A valine on a strand of the target, a DUF2589 domain-containing protein from Cyanobacteriota, offers a nonpolar foothold among polar and charged neighbours. A 67-residue minibinder lays its second helix across it. All structures and outcomes here come from computation, and none from experiment.

Target: MSPNNKNLWGELPKNVEVRTPYLILKEQASILTQMTKGLLIGEVDRKPVLQNVFIARLRIRVPELNSYTYSVVDVQYPLKLYPLVIKDYTSSEQEIQCSSEQEFEVTLGKILSSDQVKRVISTLLAEIQSGDKVQEETF

Starting binder: NLTAEERFERAYEKYERRARKIERRLRRARRRGDERRAARLEARLSRLLRRSAREIMRIADEDWNAQ

Here is the predicted structure of the unmutated complex.
């Protein structure tokens, strides 16, 4: 008898071009890493909560500061992607609902390009410079 | 003592139950053309989603840190 290995899934979708919130966050993490030449590393972790919910967390890691980590946003999204909720750690901790990919990208852009985030990034880069000077002077 | 998965399930079931009640009232308001009531119910649903997400994110954060 032939093995009973029939594919009951049928033909799977090809070239799926769905941009999940997780993928969008990873794109921004990669851009930050490239822009800072690896001095600041964008990282995204994803945790499935239930069968149909995910949370993705964007952080900035600073290897030269003993892997100091700064949390930027958490994004909770369903399997159907929208509506989703952003927790913005860079301001007063408000949760922001986005109902579409466009709304998510606009909101995320406002957070990532905010004066607060720019100040944090500048501070972290300056701390790396100060650390290099201290290390060079160590006896 | 509850596992992180059990805490997620409890939090999400509480949200689902409450959301379903609001969604039924929202559908009724829309059928009646009651735009002001529909807007108020949409605002309640949005607040409920945000509160639920806050609770679930808190549980997830604790689970991440427990390693």
């Amino acid at each position: 008898m032939s093995p009973n290995n029939k594919n009951l899934w049928g033909e799977l979708p090809k070239n799926v071009e769905v941009r999940t919130p997780y993928l969008i966050l990873k794109e921004q993490a990669s851009i930050l890493t490239q822009m800072t030449k690896g001095l600041l590393i964008g990282e995204v972790d994803r945790k499935p909560v239930l069968q149909n919910v995910f949370i993705a967390r964007l952080r900035i890691r600073v290897p030269e500061l003993n892997s100091y980590t700064y949390s930027v946003v958490d994004v909770q999204y369903p399997l159907k992607l929208y509506p989703l909720v952003i927790k913005d750690y860079t301001s007063s901790e408000q949760e922001i609902q986005c109902s579409s990919e466009q709304e998510f990208e606009v909101t995320l852009g406002k957070i990532l390009s905010s004066d607060q985030v720019k100040r944090v990034i500048s501070t972290l880069l300056a701390e790396i410079q100060s650390g290099d000077k201290v290390q060079e002077e160590t006896f | 003592n509850l596992t992180a998965e059990e805490r997620f399930e409890r939090a999400y079931e509480k949200y689902e139950r409450r959301a379903r009640k609001i969604e039924r009232r929202l559908r009724r308001a829309r059928r009646r053309g009651d735009e002001r009531r529909a807007a108020r119910l949409e605002a309640r649903l949005s607040r409920l989603l945000r509160r639920s997400a806050r609770e679930i994110m808190r549980i997830a954060d604790e689970d991440w840190n427990a390693q």

Each trial edits the parent, the best binder so far.

## Trial 1: D61->W

Q: Binder D61, on helix 2, forms a salt bridge with target R57. Is the D61->W variant predicted to bind more tightly or loosely than the parent?

A: More loosely. Tryptophan lies against target R57 and hydrogen-bonds to D74, which apparently cannot repay its bulk and the lost charge pair.

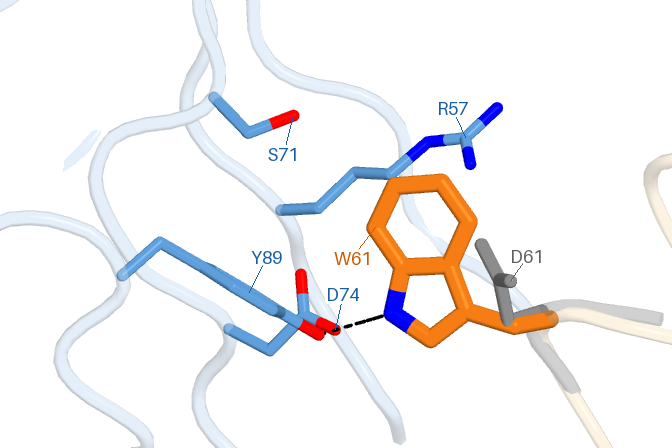
D61->W, old side chain gray and new orange, with target R57, S71, D74 and Y89 in blue. The close-ups each come from a single predicted structure, whose polar contacts are dashed; the text goes by what most predictions agree on, which may be fewer bonds.

## Trial 2: A60->L

Q: Binder A60, on helix 2, grazes target K47 and I55. With A60->L, would predicted binding get stronger?

A: No, it would weaken greatly. No reliable bound arrangement emerges, so crowding by leucine is only a guess.

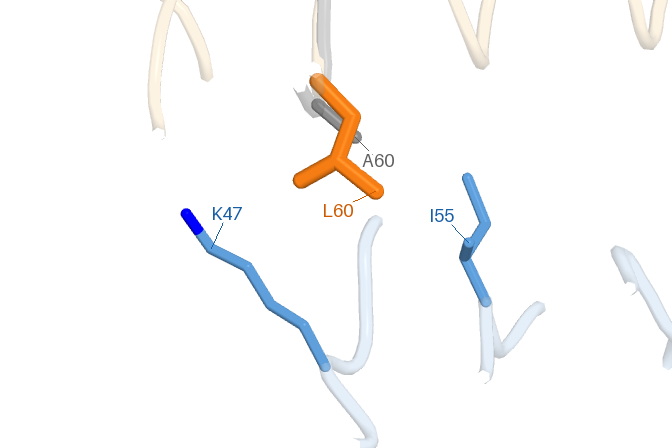
A60->L with target K47 and I55.

## Trial 3: R50->M, M57->A

Q: On helix 2, binder R50 touches target E95, while binder M57 spans target D74, V75, Q76, V85 and K87. Do R50->M and M57->A make a poorer predicted binder?

A: Yes, far poorer. The binder cannot be placed with confidence. Alanine may leave a hollow, but neither edit is tested alone.

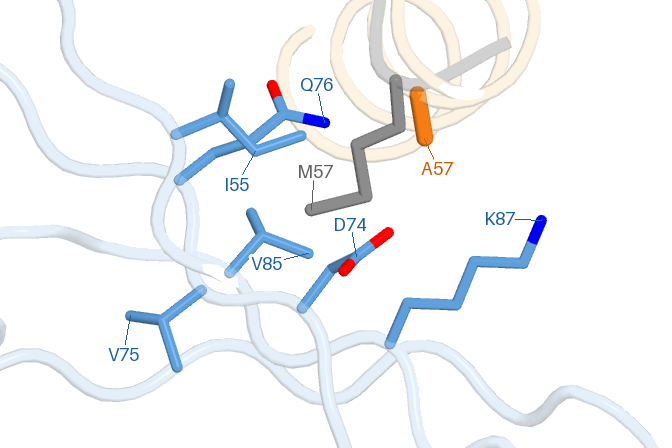
M57->A with target D74, V75, Q76, V85 and K87.

## Trial 4: L49->Y

Q: Binder L49, on helix 2, rests on target P83, V85 and Q97. Is L49->Y likely to strengthen binding?

A: Yes, it is predicted to, and the edit carries forward. Tyrosine keeps those contacts, adds target L84 and hydrogen-bonds to the P83 backbone. Its ring probably covers the patch while its hydroxyl anchors it.

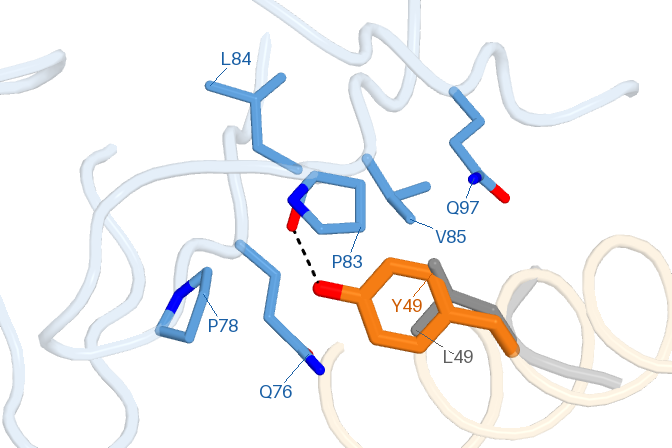
L49->Y with target P83, L84, V85 and Q97.

## Trial 5: Y12->G, D61->Q

Q: Binder Y12, on helix 1, leans on target L50, and binder D61 pairs with target R57. What is the computed verdict on Y12->G with D61->Q: tighter, looser or the same?

A: About the same, so the parent stays. Both contacts fade, while binder M57 gains target I55. Neither the ring nor the salt bridge seems essential, suggesting that bulk was tryptophan's problem at 61.

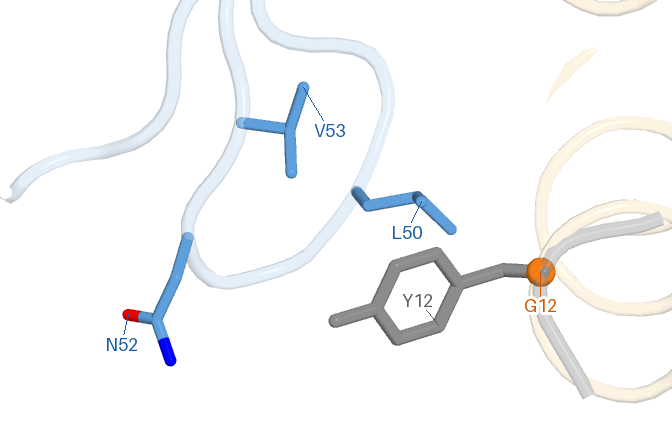
Y12->G with target L50, N52 and V53.

## Trial 6: E9->R

Q: Binder E9, on helix 1, brushes target L50. Relative to the parent, is E9->R modelled as tighter or looser?

A: Neither, and the parent stays. Arginine also just brushes L50, which may explain why reversing the charge matters little. Binder R50 loses a contact with target V85.

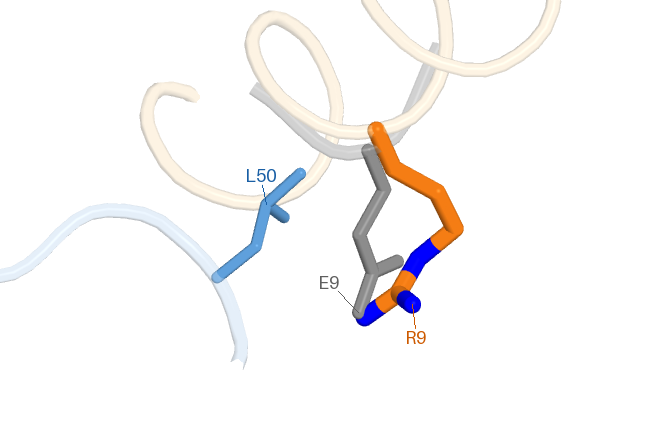
E9->R with target L50.

## Trial 7: Y12->H, R51->K

Q: Binder Y12 meets target L50, while binder R51, on helix 2, has no lasting target partner. With Y12->H and R51->K, would predicted binding strengthen?

A: No, it would stay about the same, and neither edit is kept. Histidine still meets L50 and lysine remains unengaged, so the interface probably changes little.

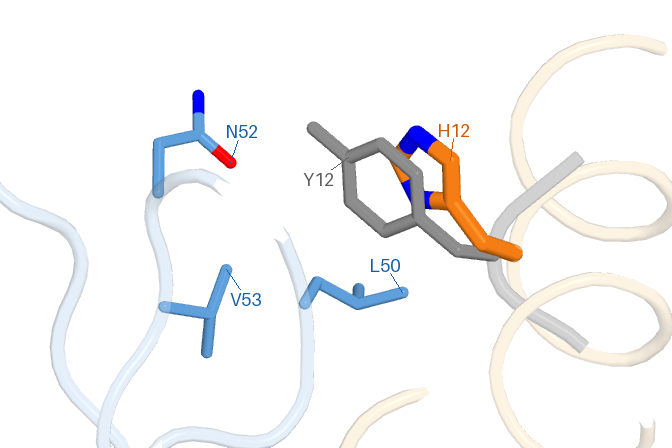
Y12->H with target L50, N52 and V53.

## Trial 8: A53->L

Q: Binder A53, on helix 2, sits against target V85. Is the A53->L variant expected to bind more poorly than the parent?

A: Yes, much more poorly. No trustworthy complex results. Leucine probably needs more room than exists between helix and strand.

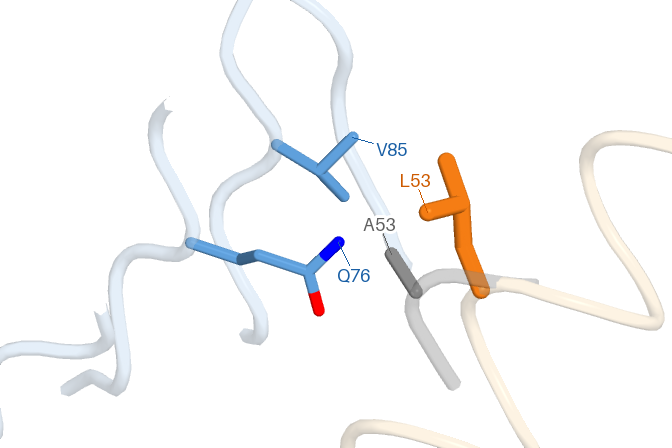
A53->L with target Q76 and V85.

## Trial 9: A53->V

Q: A53->V puts a shorter branched side chain at that same contact with target V85. Is it likely to strengthen binding?

A: No, predicted binding weakens sharply. Valine touches target Q76 and V85, but hydrogen bonds vanish from binder S46 to target Q97 and from binder Y49 to target P83. Even modest bulk may lever the helix away.

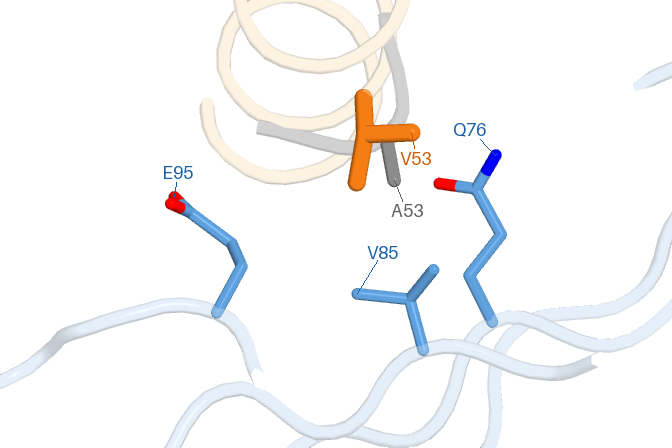
A53->V with target Q76, V85 and E95.

## Trial 10: Y12->H, R50->F

Q: Binder Y12 contacts target L50, and the parent's R50 lies along target V85, E95 and Q97. What is the predicted verdict on Y12->H with R50->F?

A: Far looser. Both replacements keep those partners, but binder S46, Y49 and M57 lose contacts with target Q97, P83 and D74, respectively. Since histidine was tolerated earlier, suspicion falls on phenylalanine, which is rigid and offers no positive charge to target E95.

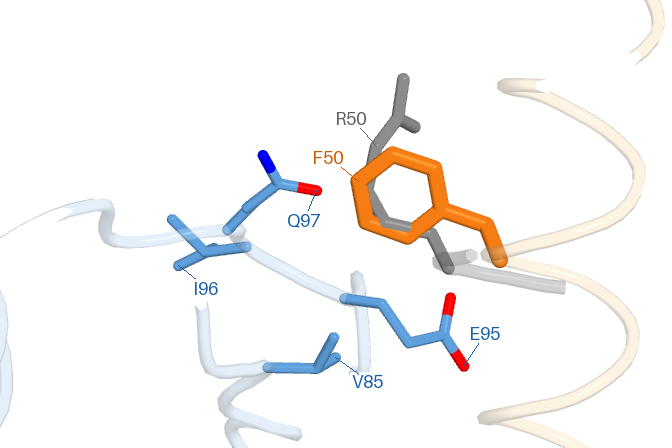
R50->F with target V85, E95, I96 and Q97.

## Trial 11: E5->Q, F8->R

Q: On helix 1, binder E5 skims target L50, and binder F8 covers target V49 and L50. Do E5->Q and F8->R give tighter or looser modelled binding?

A: Neither, so the parent stays. Glutamine skims target V49, while arginine rests on it and hydrogen-bonds to its backbone, perhaps offsetting the lost ring. Binder R50 also gains target I96.

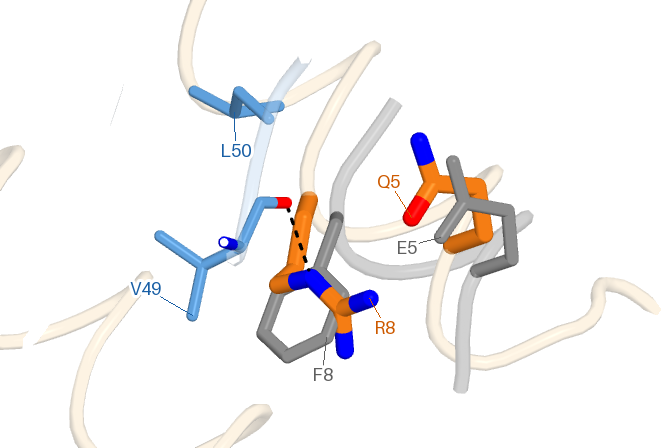
F8->R and E5->Q with target V49 and L50.

## Trial 12: E5->D

Q: Binder E5 hardly reaches target L50. If the binder carried E5->D, would computed binding get stronger?

A: No, it would hold about level, and the edit is dropped. Aspartate is similarly peripheral, which probably explains this. Binder Y12 gains a hydrogen bond to target N52, while binder R50 loses target V85.

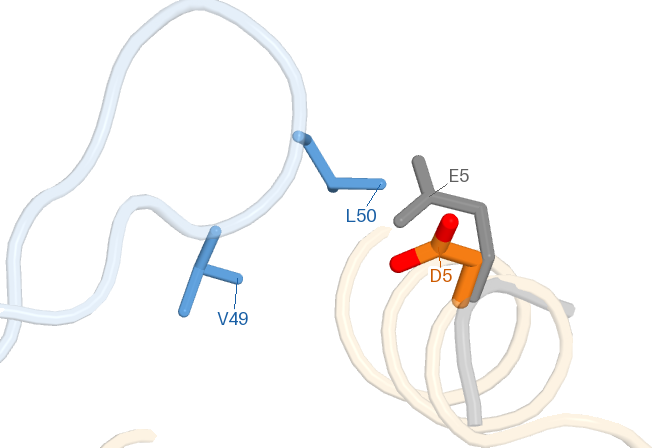
E5->D with target V49 and L50.

## Trial 13: F8->V, M57->L

Q: Binder F8 covers target V49 and L50, and binder M57 bridges target D74 to Q76, V85 and K87. Do F8->V and M57->L make a poorer predicted binder?

A: Yes, far poorer, with no dependable placement. Branched leucine may fit badly where flexible methionine lies, though losing the ring could contribute.

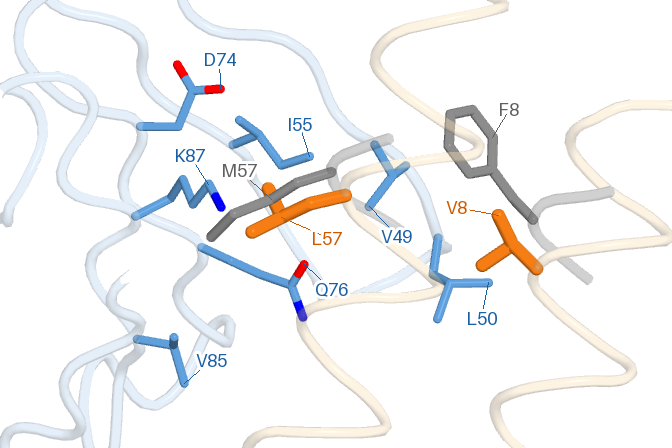
M57->L and F8->V with target V49, L50, D74, Q76, V85 and K87.

## Trial 14: I56->T, M57->S

Q: Binder I56 touches target V49 and Q76, beside the strand surface under binder M57. Is I56->T with M57->S likely to strengthen binding?

A: No, a large loss is predicted, and the bound geometry is uncertain. Smaller polar side chains probably give up nonpolar burial, but the blame cannot be divided.

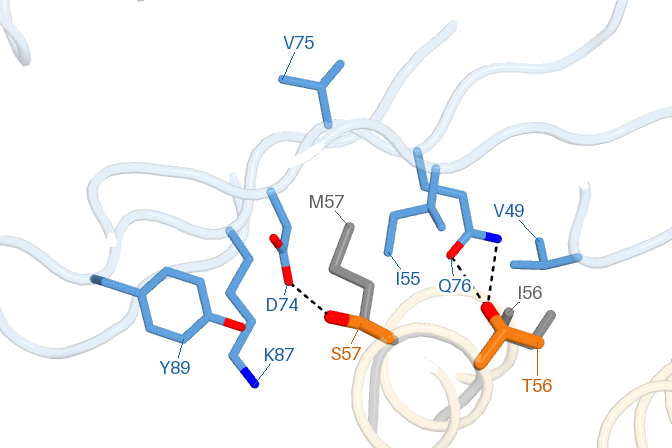
M57->S and I56->T with target V49, D74, V75, Q76 and K87.

## Trial 15: Y49->M

Q: Binder Y49 contacts target P83, L84, V85 and Q97, hydrogen-bonding to the P83 backbone. What is the computed verdict on Y49->M?

A: Looser. Methionine reaches the same residues without that hydrogen bond. Leucine lacks it too, which supports a role for the hydroxyl, although ring shape may also matter.

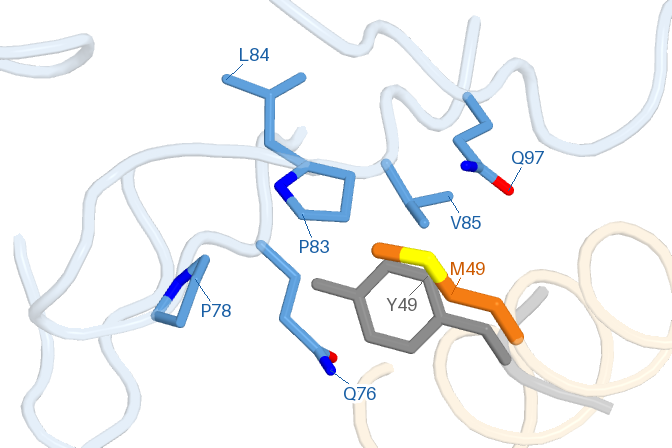
Y49->M with target P83, L84, V85 and Q97.

## Trial 16: E5->Q, F8->Y

Q: Binder E5 grazes target L50, and binder F8 lies over target V49 and L50. Is E5->Q with F8->Y predicted to be tighter or looser than the parent?

A: Tighter, and both edits carry forward. Tyrosine keeps the ring's nonpolar partners, and glutamine lightly touches both. These contacts do not explain the gain, and neither edit can take sole credit.

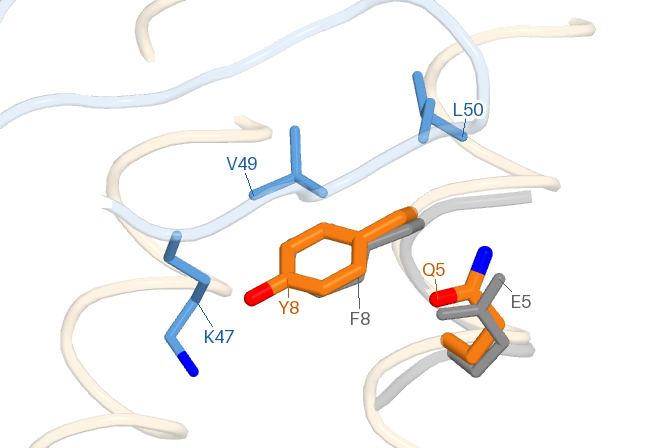
F8->Y and E5->Q with target K47, V49 and L50.

## Trial 17: I56->F, M57->F

Q: Binder I56 meets target V49 and Q76, and binder M57 covers the strands around target Q76 and V85. With I56->F and M57->F, would modelled binding strengthen?

A: No, it would weaken. Binder F56 trades target V49 for L50, and binder F57 adds target I55, I86 and E95. However, binder Y49 loses target L84 and binder R50 loses target V85. The adjacent rings may shift the helix.

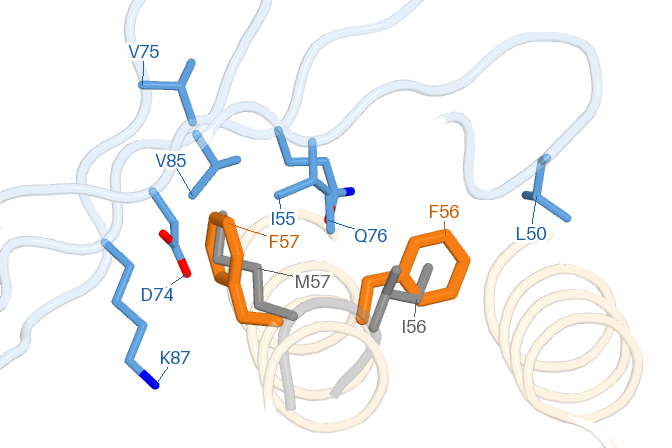
M57->F and I56->F with target L50, I55, Q76 and V85.

## Trial 18: M57->F

Q: Binder M57 spans target D74 to Q76, V85 and K87. Does M57->F alone make a poorer predicted binder?

A: No, a roughly equivalent one, so the parent stays. The ring again adds target I55, I86 and E95. The backbone of binder A53 hydrogen-bonds to target Q76, while binder R50 loses target V85. The previous loss therefore probably stems from I56->F, alone or in combination.

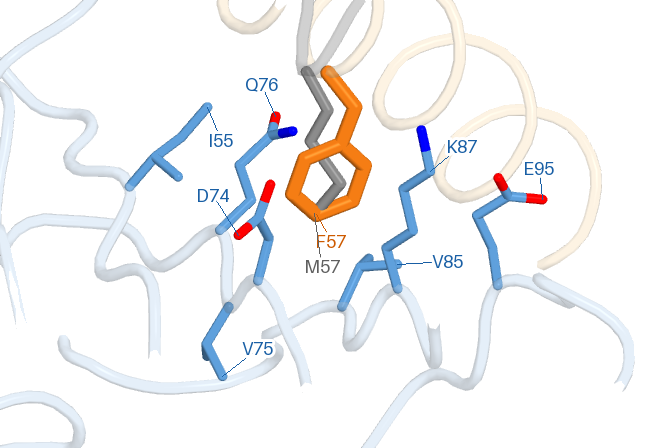
M57->F with target I55, Q76, V85, K87 and E95.

## What the target wants

The best design carries E5->Q, F8->Y and L49->Y, and is predicted to bind far better than the start.

Final binder: NLTAQERYERAYEKYERRARKIERRLRRARRRGDERRAARLEARLSRLYRRSAREIMRIADEDWNAQ

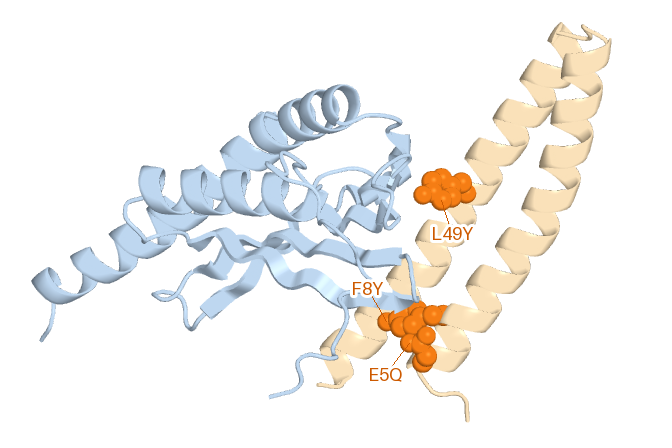
The final complex, target pale blue and binder pale orange, with side chains that differ from the start as orange spheres.

The predictions favor a binder whose second helix lies close along the target's strands. They prefer tyrosine at binder position 49, reaching the target P83 backbone, and alanine at binder positions 53 and 60. Position 57 suits methionine or phenylalanine, and combined edits suggest keeping arginine at 50 and isoleucine at 56. Binder S46, R54, D63 and W64 also make contacts but remain untested.

On helix 1, the predictions favor Y8 together with Q5 beside target V49 and L50, while binder positions 9 and 12 appear permissive. They argue against added bulk at 53 or 60, tryptophan at 61 and, less certainly, phenylalanine at 50 or 56 and alanine, serine or leucine at 57.